Mutating a minibinder against a Micromonospora response regulator

The target was a response regulator transcription factor from Micromonospora.

Target sequence: EWEQVRQAHAELRGLLRRIDDPELRDRLDAVADRLVGAVNRPEGGATVPSTLSPRETDVLACVALGCTNADVADQLGLRPETVKSYLRSAMRKLGAHTRLEVVVAARRAGLLP

Starting binder sequence: SDEDDEDEDEELDEEFDEFVSGILALLVILIIFVLEFIESANSSGNGSKANKKANQAIDVVEAEFDELVEEFEEEIEELERRQ

Predicted structure:
């Protein structure tokens, strides 16, 4: 699905070159960028290099300290299954396949010290 | 422990896949619209009316985008509330 989003975005940008109206072209380009950015950065407005939500960031901070999912749940007032959900979402957004990889990726992105 | 961790992975994947699918649908709608706009402008030679319809279509796509984001946020909050 992400590959299809990137292909659609590229195709749209190619078509926009045929529009002579610069205001319309700029507006279409901005909307397309906003849509694609949401897949990488949901919500927009956050300045985090990755697209993590505040809850995903909180979960990763605890995981980086060595917390189990139960520990994270206790600290954040969440259910353990909710913690699993946030962790999986963060791993998907950062391209990580293990808990260690997601911590490393988050540090590279500047989300964790 | 390791045995408890896999129950909800499919729900997260489904939520994110639905969001991405919605974004893709909006991009495809924009592509179709732009193709029609270019054809219309070439045929009629002047696109004052086409520009008005273009801006209206963009407004609709932005509103639908805002709704997709809100629905995604609500689904995450609902998962949180099941504690």

All structures and binding outcomes described here were predicted by computation, and none was measured.

The first step, V20R+I23D+I31F+L35F, changed the binder's first helix. V20 had rested against target E1 and V39, I23 against target L35 and V39, I31 against target A8 and L12, and binder L35 against target L15. Introducing these mutations greatly decreased predicted affinity, and the starting design remained the parent sequence. The variant could not be placed reliably. Charges on a nonpolar surface and bulky rings in place of smaller side chains were both plausible causes.

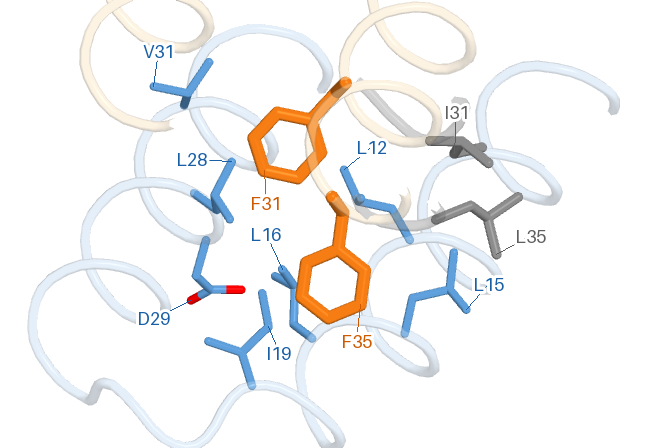
Binder I31F+L35F superimposed near target L12, L15, L16, I19 and L28, with old side chains gray, new ones orange and target residues blue. These views use one predicted model apiece and draw its polar contacts as dashes; a bond that most other predictions lack is treated as absent in the text.

In D9E+Q83H, binder D9 had grazed target R88, and the terminal Q83 had lain against target L78 and R79. After these mutations the binder was predicted to bind much as before, and neither was kept. The new residues found no stable partners, and the binder shifted away from contacts with target S85, Y86 and R88, suggesting that those were worth little.

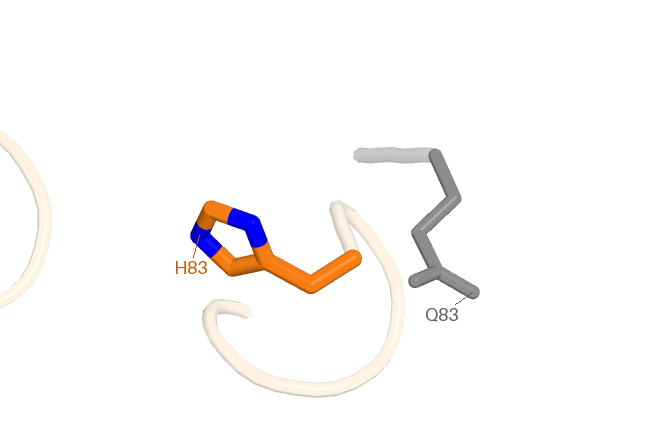
Binder Q83H, with no target residue near enough to be drawn.

F65T+E80P altered the second helix, where F65 had covered target R34, L35 and A38, and E80 had touched target L78 and T82 and hydrogen bonded to Y86. Predicted affinity was reduced, and the pair was dropped. In a shifted pose, T65 reached only target L35 and P80 held nothing steadily. Losing the ring's broad surface could have been responsible, as could putting proline in a helix.

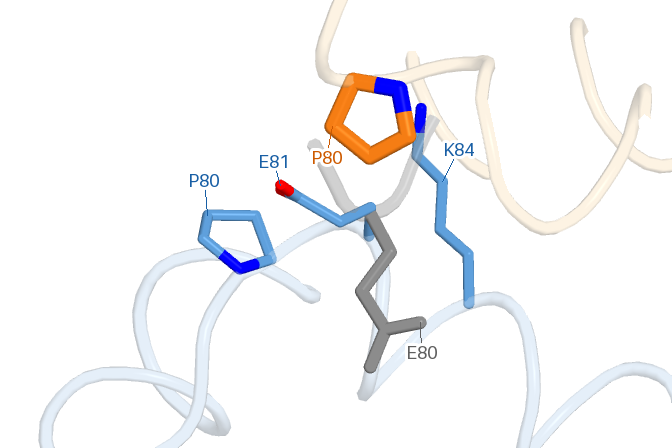
Binder E80P superimposed near target P80, E81 and K84.

Next came V20M+V34A+F37Y+I58V. Binder V20 had contacted target E1 and V39, V34 target L12, L15, L16 and L28, F37 target I19 and L24, and I58 target R27 and L28. The mutations rendered the binder stickier in the prediction, and this became the parent sequence. M20 additionally reached target W2, Y37 hydrogen bonded to target D20, and V58 added target V31, while A34 retained only target L15. The binder moved, bringing its L30 onto target L28 and V31 and giving up contacts with target S85, R88 and R92. The smaller side chains may have let the helices settle closer, though no mutation could be credited alone.

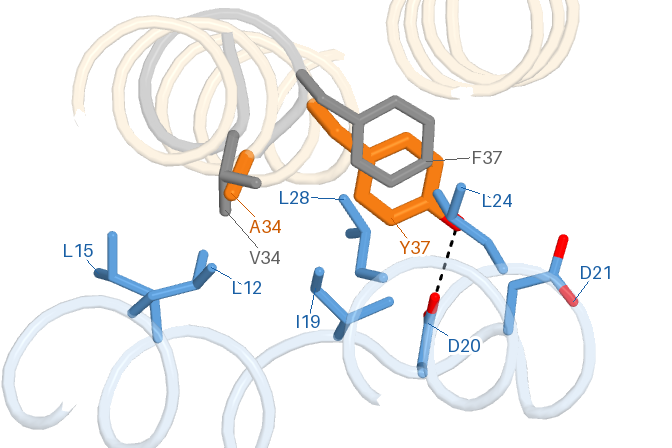
Binder V34A+F37Y among target L12, L15, I19, D20, D21, L24 and L28.

Before D17N+I23A, binder D17 had sat near the like charge of target E1, and I23 against target L35 and V39. The resulting design was a looser predicted binder than the parent sequence and was set aside. N17 only brushed target E1, and A23 scarcely reached the isoleucine's partners. Lost nonpolar packing probably outweighed any relief of charge repulsion.

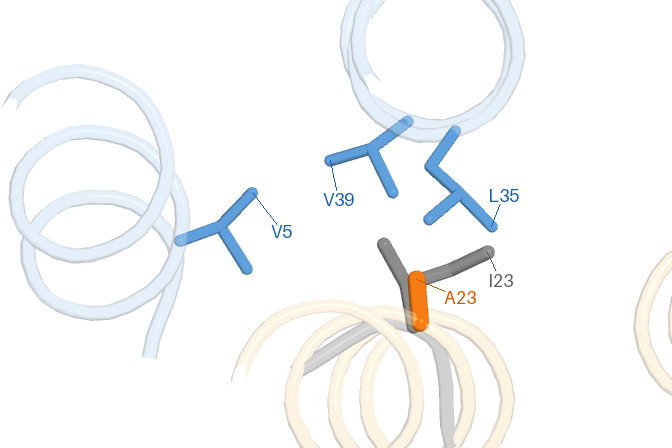
Binder I23A beside target V5, L35 and V39.

L27K+I31L changed the middle of the first helix. L27 had nestled among target V5, A8, A32 and L35, and I31 against target A8, E11, L12 and L15. Introducing the pair sharply decreased predicted affinity, and it was discarded. No trustworthy pose emerged. Burying a lysine charge in a nonpolar pocket seemed the likelier cause, although the altered shape at position 31 could have contributed.

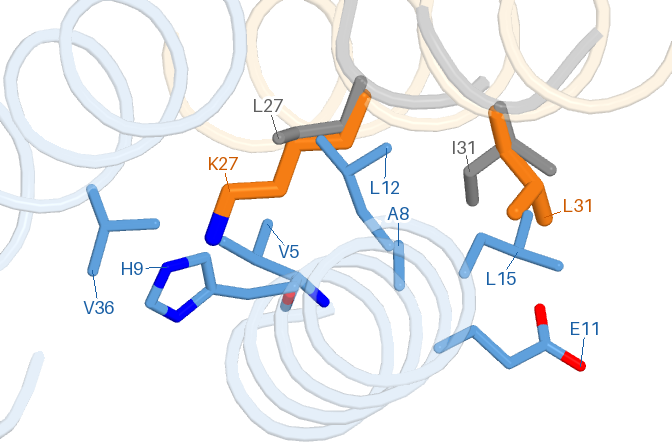
Binder L27K+I31L superimposed near target V5, A8, H9, E11, L12, L15 and V36.

In E8F+L35K, binder E8 had by now no regular partner, and binder L35 leaned on target L15. After the mutations the binder was expected to bind tighter, and both were carried forward. The pose shifted, and K35 kept the contact with target L15 while forming a salt bridge to target E11. F8 remained unengaged, so lysine was the likelier contributor: its hydrocarbon stem can cover a leucine while its tip meets a neighboring acid.

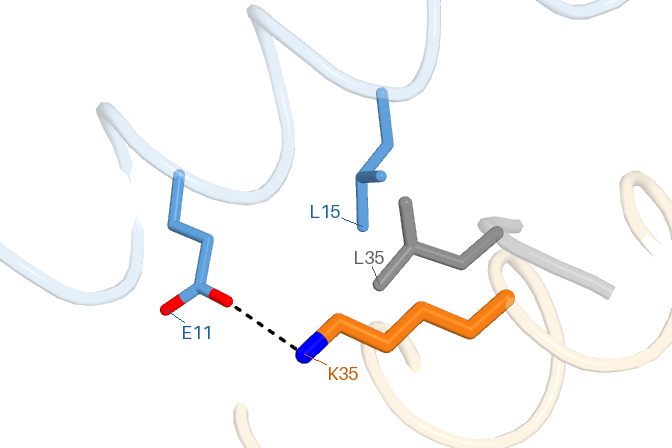
Binder L35K beside target E11 and L15.

D17N+L24F revisited the aspartate near target E1 and replaced a leucine lying on target Q4 and V5. Computed affinity was essentially unchanged, so the parent sequence stood. N17 again brushed target E1, and F24 added target A8 without evident benefit. This supported I23A as the cause of the earlier loss with D17N.

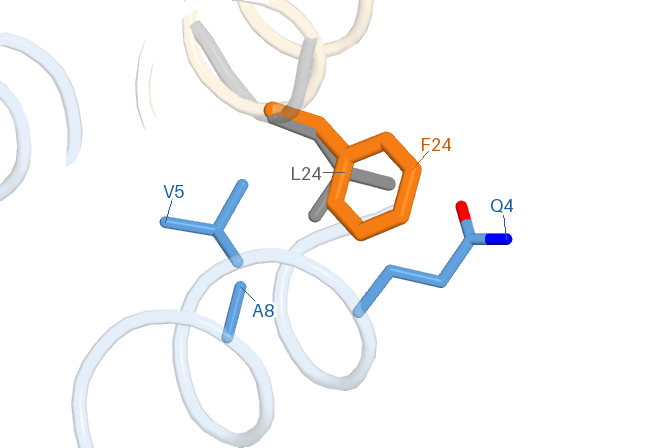
Binder L24F superimposed near target Q4, V5 and A8.

I38L+N42Q lay toward the end of the first helix, where I38 had met target L15, R18 and I19, and N42 had just reached target R18. The pair left the modelled binder about as sticky as before and was not retained. Despite a shift in pose, L38 kept the same partners, while Q42 had none. Either leucine or isoleucine apparently covered this patch adequately.

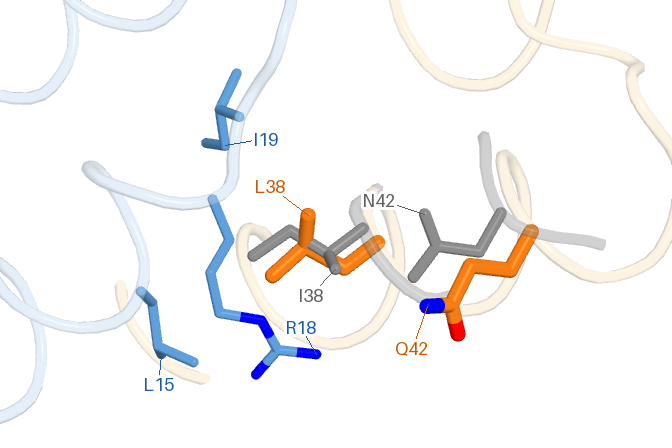
Binder I38L+N42Q superimposed near target L15, R18 and I19.

D9E+V28N replaced two first-helix residues that had no lasting contact with the target. The result was a tighter predicted binder than the parent sequence and took its place. The pose moved, but E9 stayed unengaged and N28 only skimmed target A8. The contacts did not explain the gain.

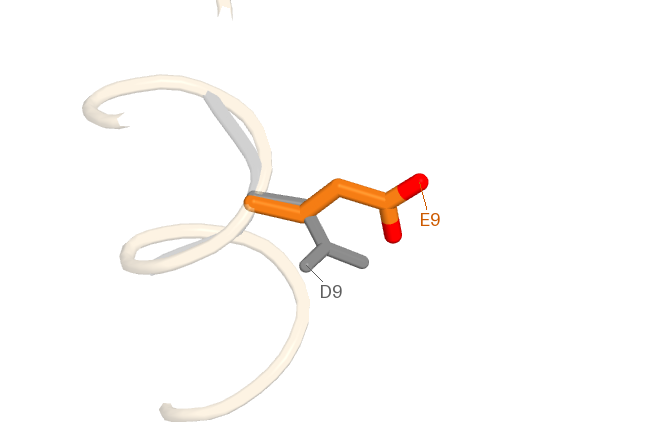
Binder D9E, with no target residue within drawing distance.

In L26A+L30W, binder L26 had rested on target L35, and L30 had fitted among target L12, L28 and V31. Introducing these mutations decreased predicted affinity severely, and neither was kept. The complex had no dependable pose. Tryptophan may have been too large for the space between the target helices, while alanine would have removed packing a turn away.

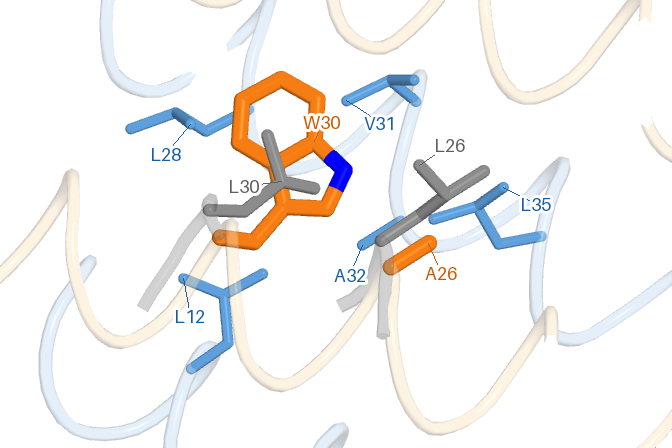
Binder L26A+L30W superimposed near target L12, L28, V31, A32 and L35.

L12F+E18L changed two first-helix positions that were then free of steady target contacts. Afterward the binder was predicted to bind about as before, and the parent sequence stayed. F12 made only glancing contact with target R92 and L18 found no partner, so the added nonpolar surface probably had little to cover.

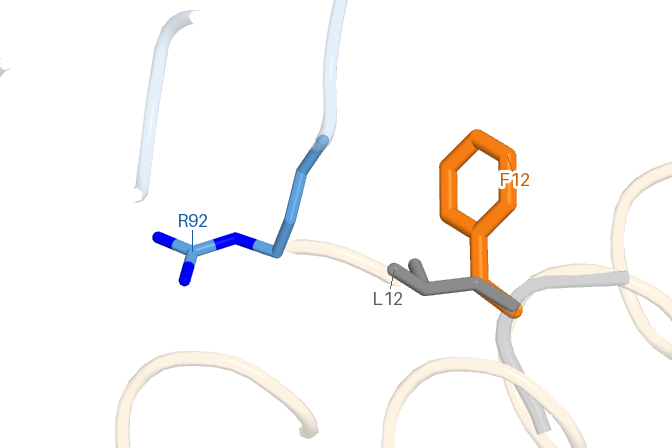
Binder L12F superimposed near target R92.

L27Y+A54F+V58Q+E62Y involved both helices. L27 had occupied the pocket of target V5, A8, A32 and L35. A54 had touched target L24, V58 target R27, L28 and V31, and E62 had paired with target R27 while touching V31. Predicted affinity was reduced, and the set was dropped. Yet Y27 hydrogen bonded to target H9 and the backbone of A32 and V36, and F54 spread onto target R27 and L28. Meanwhile Q58 kept only target V31, Y62 could not form the salt bridge, and binder N51 lost its hydrogen bond to target D21. The larger rings may have displaced the helices at a cost that the new contacts did not repay.

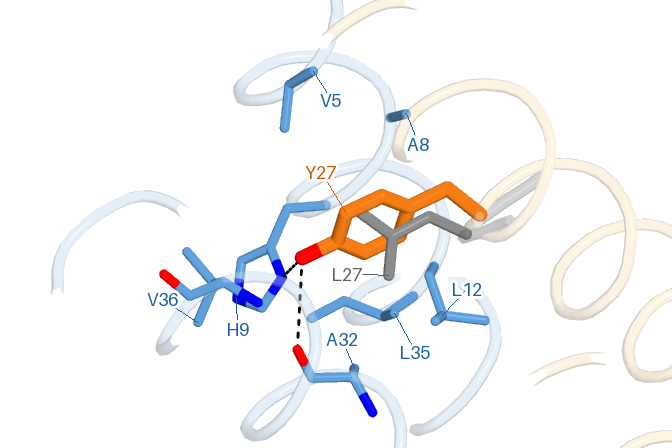
Binder L27Y superimposed near target V5, A8, H9, L12, A32, L35 and V36.

In L24A+E64K, binder L24 had lain on target Q4 and V5, and E64, in the second helix, had no regular partner. The mutations made the binder neither appreciably more nor less sticky in the prediction and were not adopted. A24 still reached both target residues, suggesting that size mattered little there. The pose shifted and binder E62 lost its salt bridge to target R27, without apparent net cost.

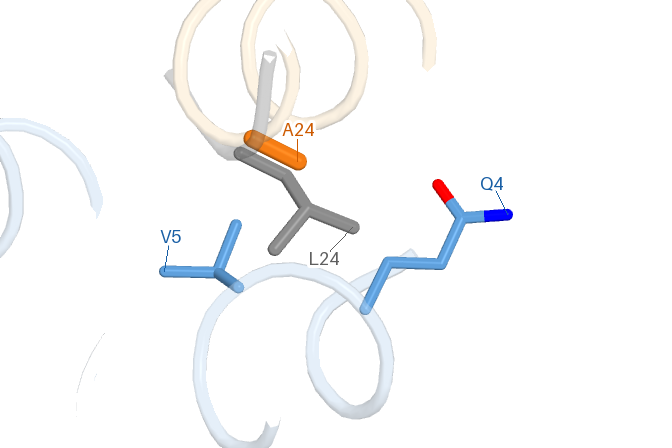
Binder L24A superimposed near target Q4 and V5.

D13R+F72Y changed one residue in each helix, neither then in steady contact with the target. The resulting design was a tighter predicted binder and became the parent sequence. Y72 hydrogen bonded to target H97, R13 grazed target T98, binder E9 gained a salt bridge to target R99, and binder L27 reached target V36. The tyrosine hydroxyl offered a plausible explanation, although the two mutations were not separated.

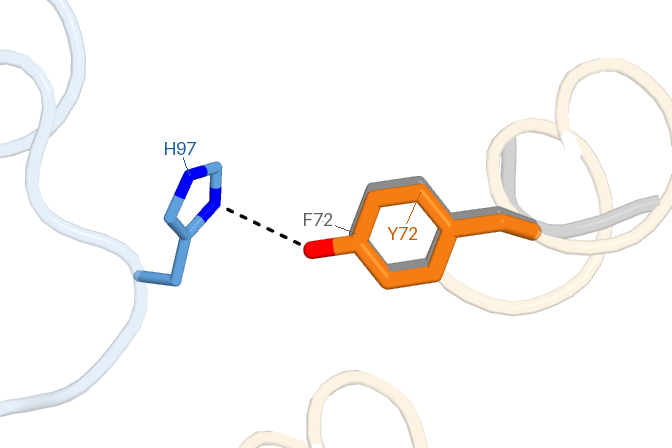
Binder F72Y superimposed near target H97.

A41I+K52S likewise replaced one unengaged residue in each helix. Introducing them left predicted affinity about unchanged, and they were not kept. Neither new side chain settled on the target. The salt bridge between binder E9 and target R99 disappeared, which argued against its being important.

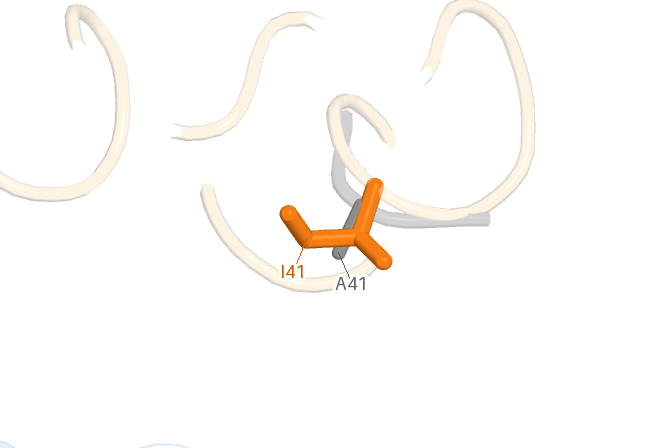
Binder A41I, with no target residue close enough to show.

In F16L+L24E+I31T+Y37F, binder F16 had covered target V39 and H97, L24 target Q4 and V5, I31 target A8, E11, L12 and L15, and Y37 target I19 and L24. After these mutations the binder was expected to bind more loosely, and the parent sequence was retained. L16 lost its hold, E24 sat near the like charge of target E1, and T31 let go of target A8 and L12, whereas F37 kept its packing. Thinner nonpolar contact and repulsion could both have contributed.

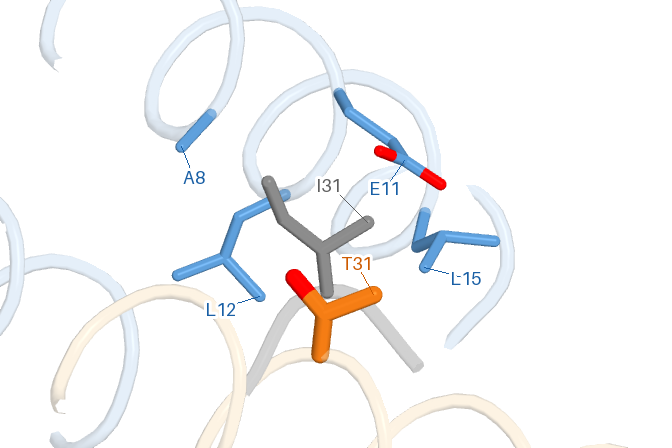
Binder I31T beside target A8, E11, L12 and L15.

In A25G+E80R, binder A25 had no stable target contact, while E80 formed a salt bridge with target R88. Predicted affinity was about unchanged, and the pair was not adopted. G25 stayed unengaged and R80 merely brushed target S85. Since reversing the charge was tolerated, that salt bridge probably contributed little.

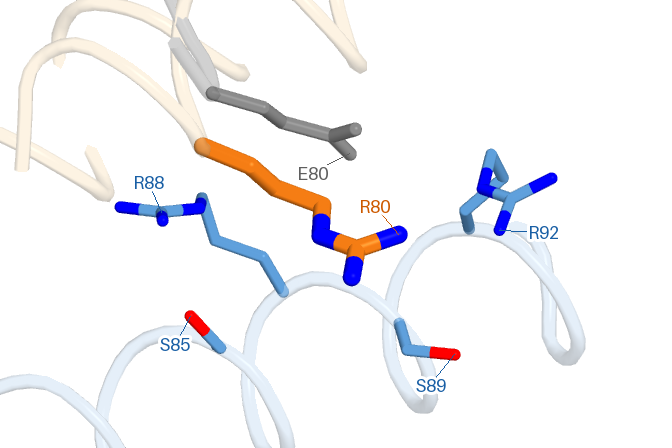
Binder E80R beside target S85, R88, S89 and R92.

The best design overall carried E8F+D9E+D13R+V20M+V28N+V34A+L35K+F37Y+I58V+F72Y. It was predicted to bind far better than the starting design, with a confidently modelled interface.

Final binder sequence: SDEDDEDFEEELREEFDEFMSGILALLNILIIFAKEYIESANSSGNGSKANKKANQAVDVVEAEFDELVEEYEEEIEELERRQ

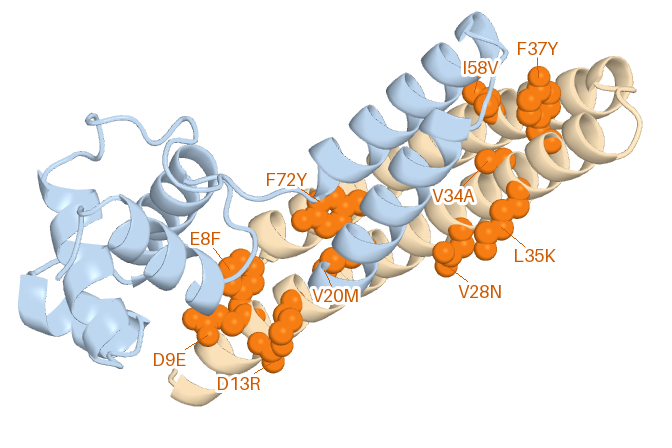
The final complex, with the target pale blue, the binder pale orange and side chains that differ from the start as orange spheres.

The predictions favored a binder that laid a nonpolar stripe along the target helices bearing V5, A8, L12 and L15 on one side and L28, V31, A32, L35 and V39 on the other. Binder I23, L26, L27, L30 and I31 formed its center, where medium-sized aliphatic side chains fared best. Around them, the best design had aromatic rings at binder positions 16, 19, 37 and 65, methionine at 20, small residues at 34 and 58, and isoleucine at 38, where leucine also served. Because mutations came in groups, these individual preferences remained inferences.

Polar side chains were favored at the rim, notably binder K35 beside target E11 and Y72 beside target H97. Binder N55, D59 and E62 faced target R27, and binder D66 faced target R34, though their separate worth was not established. Outlying salt bridges to target R88 and R99 appeared dispensable, and binder position 24 accepted small or large nonpolar residues. The predictions disfavored designs that put charges or large rings into the central stripe, trimmed its side chains or the rings at 16 and 65, brought another acid near target E1, or placed proline in the second helix.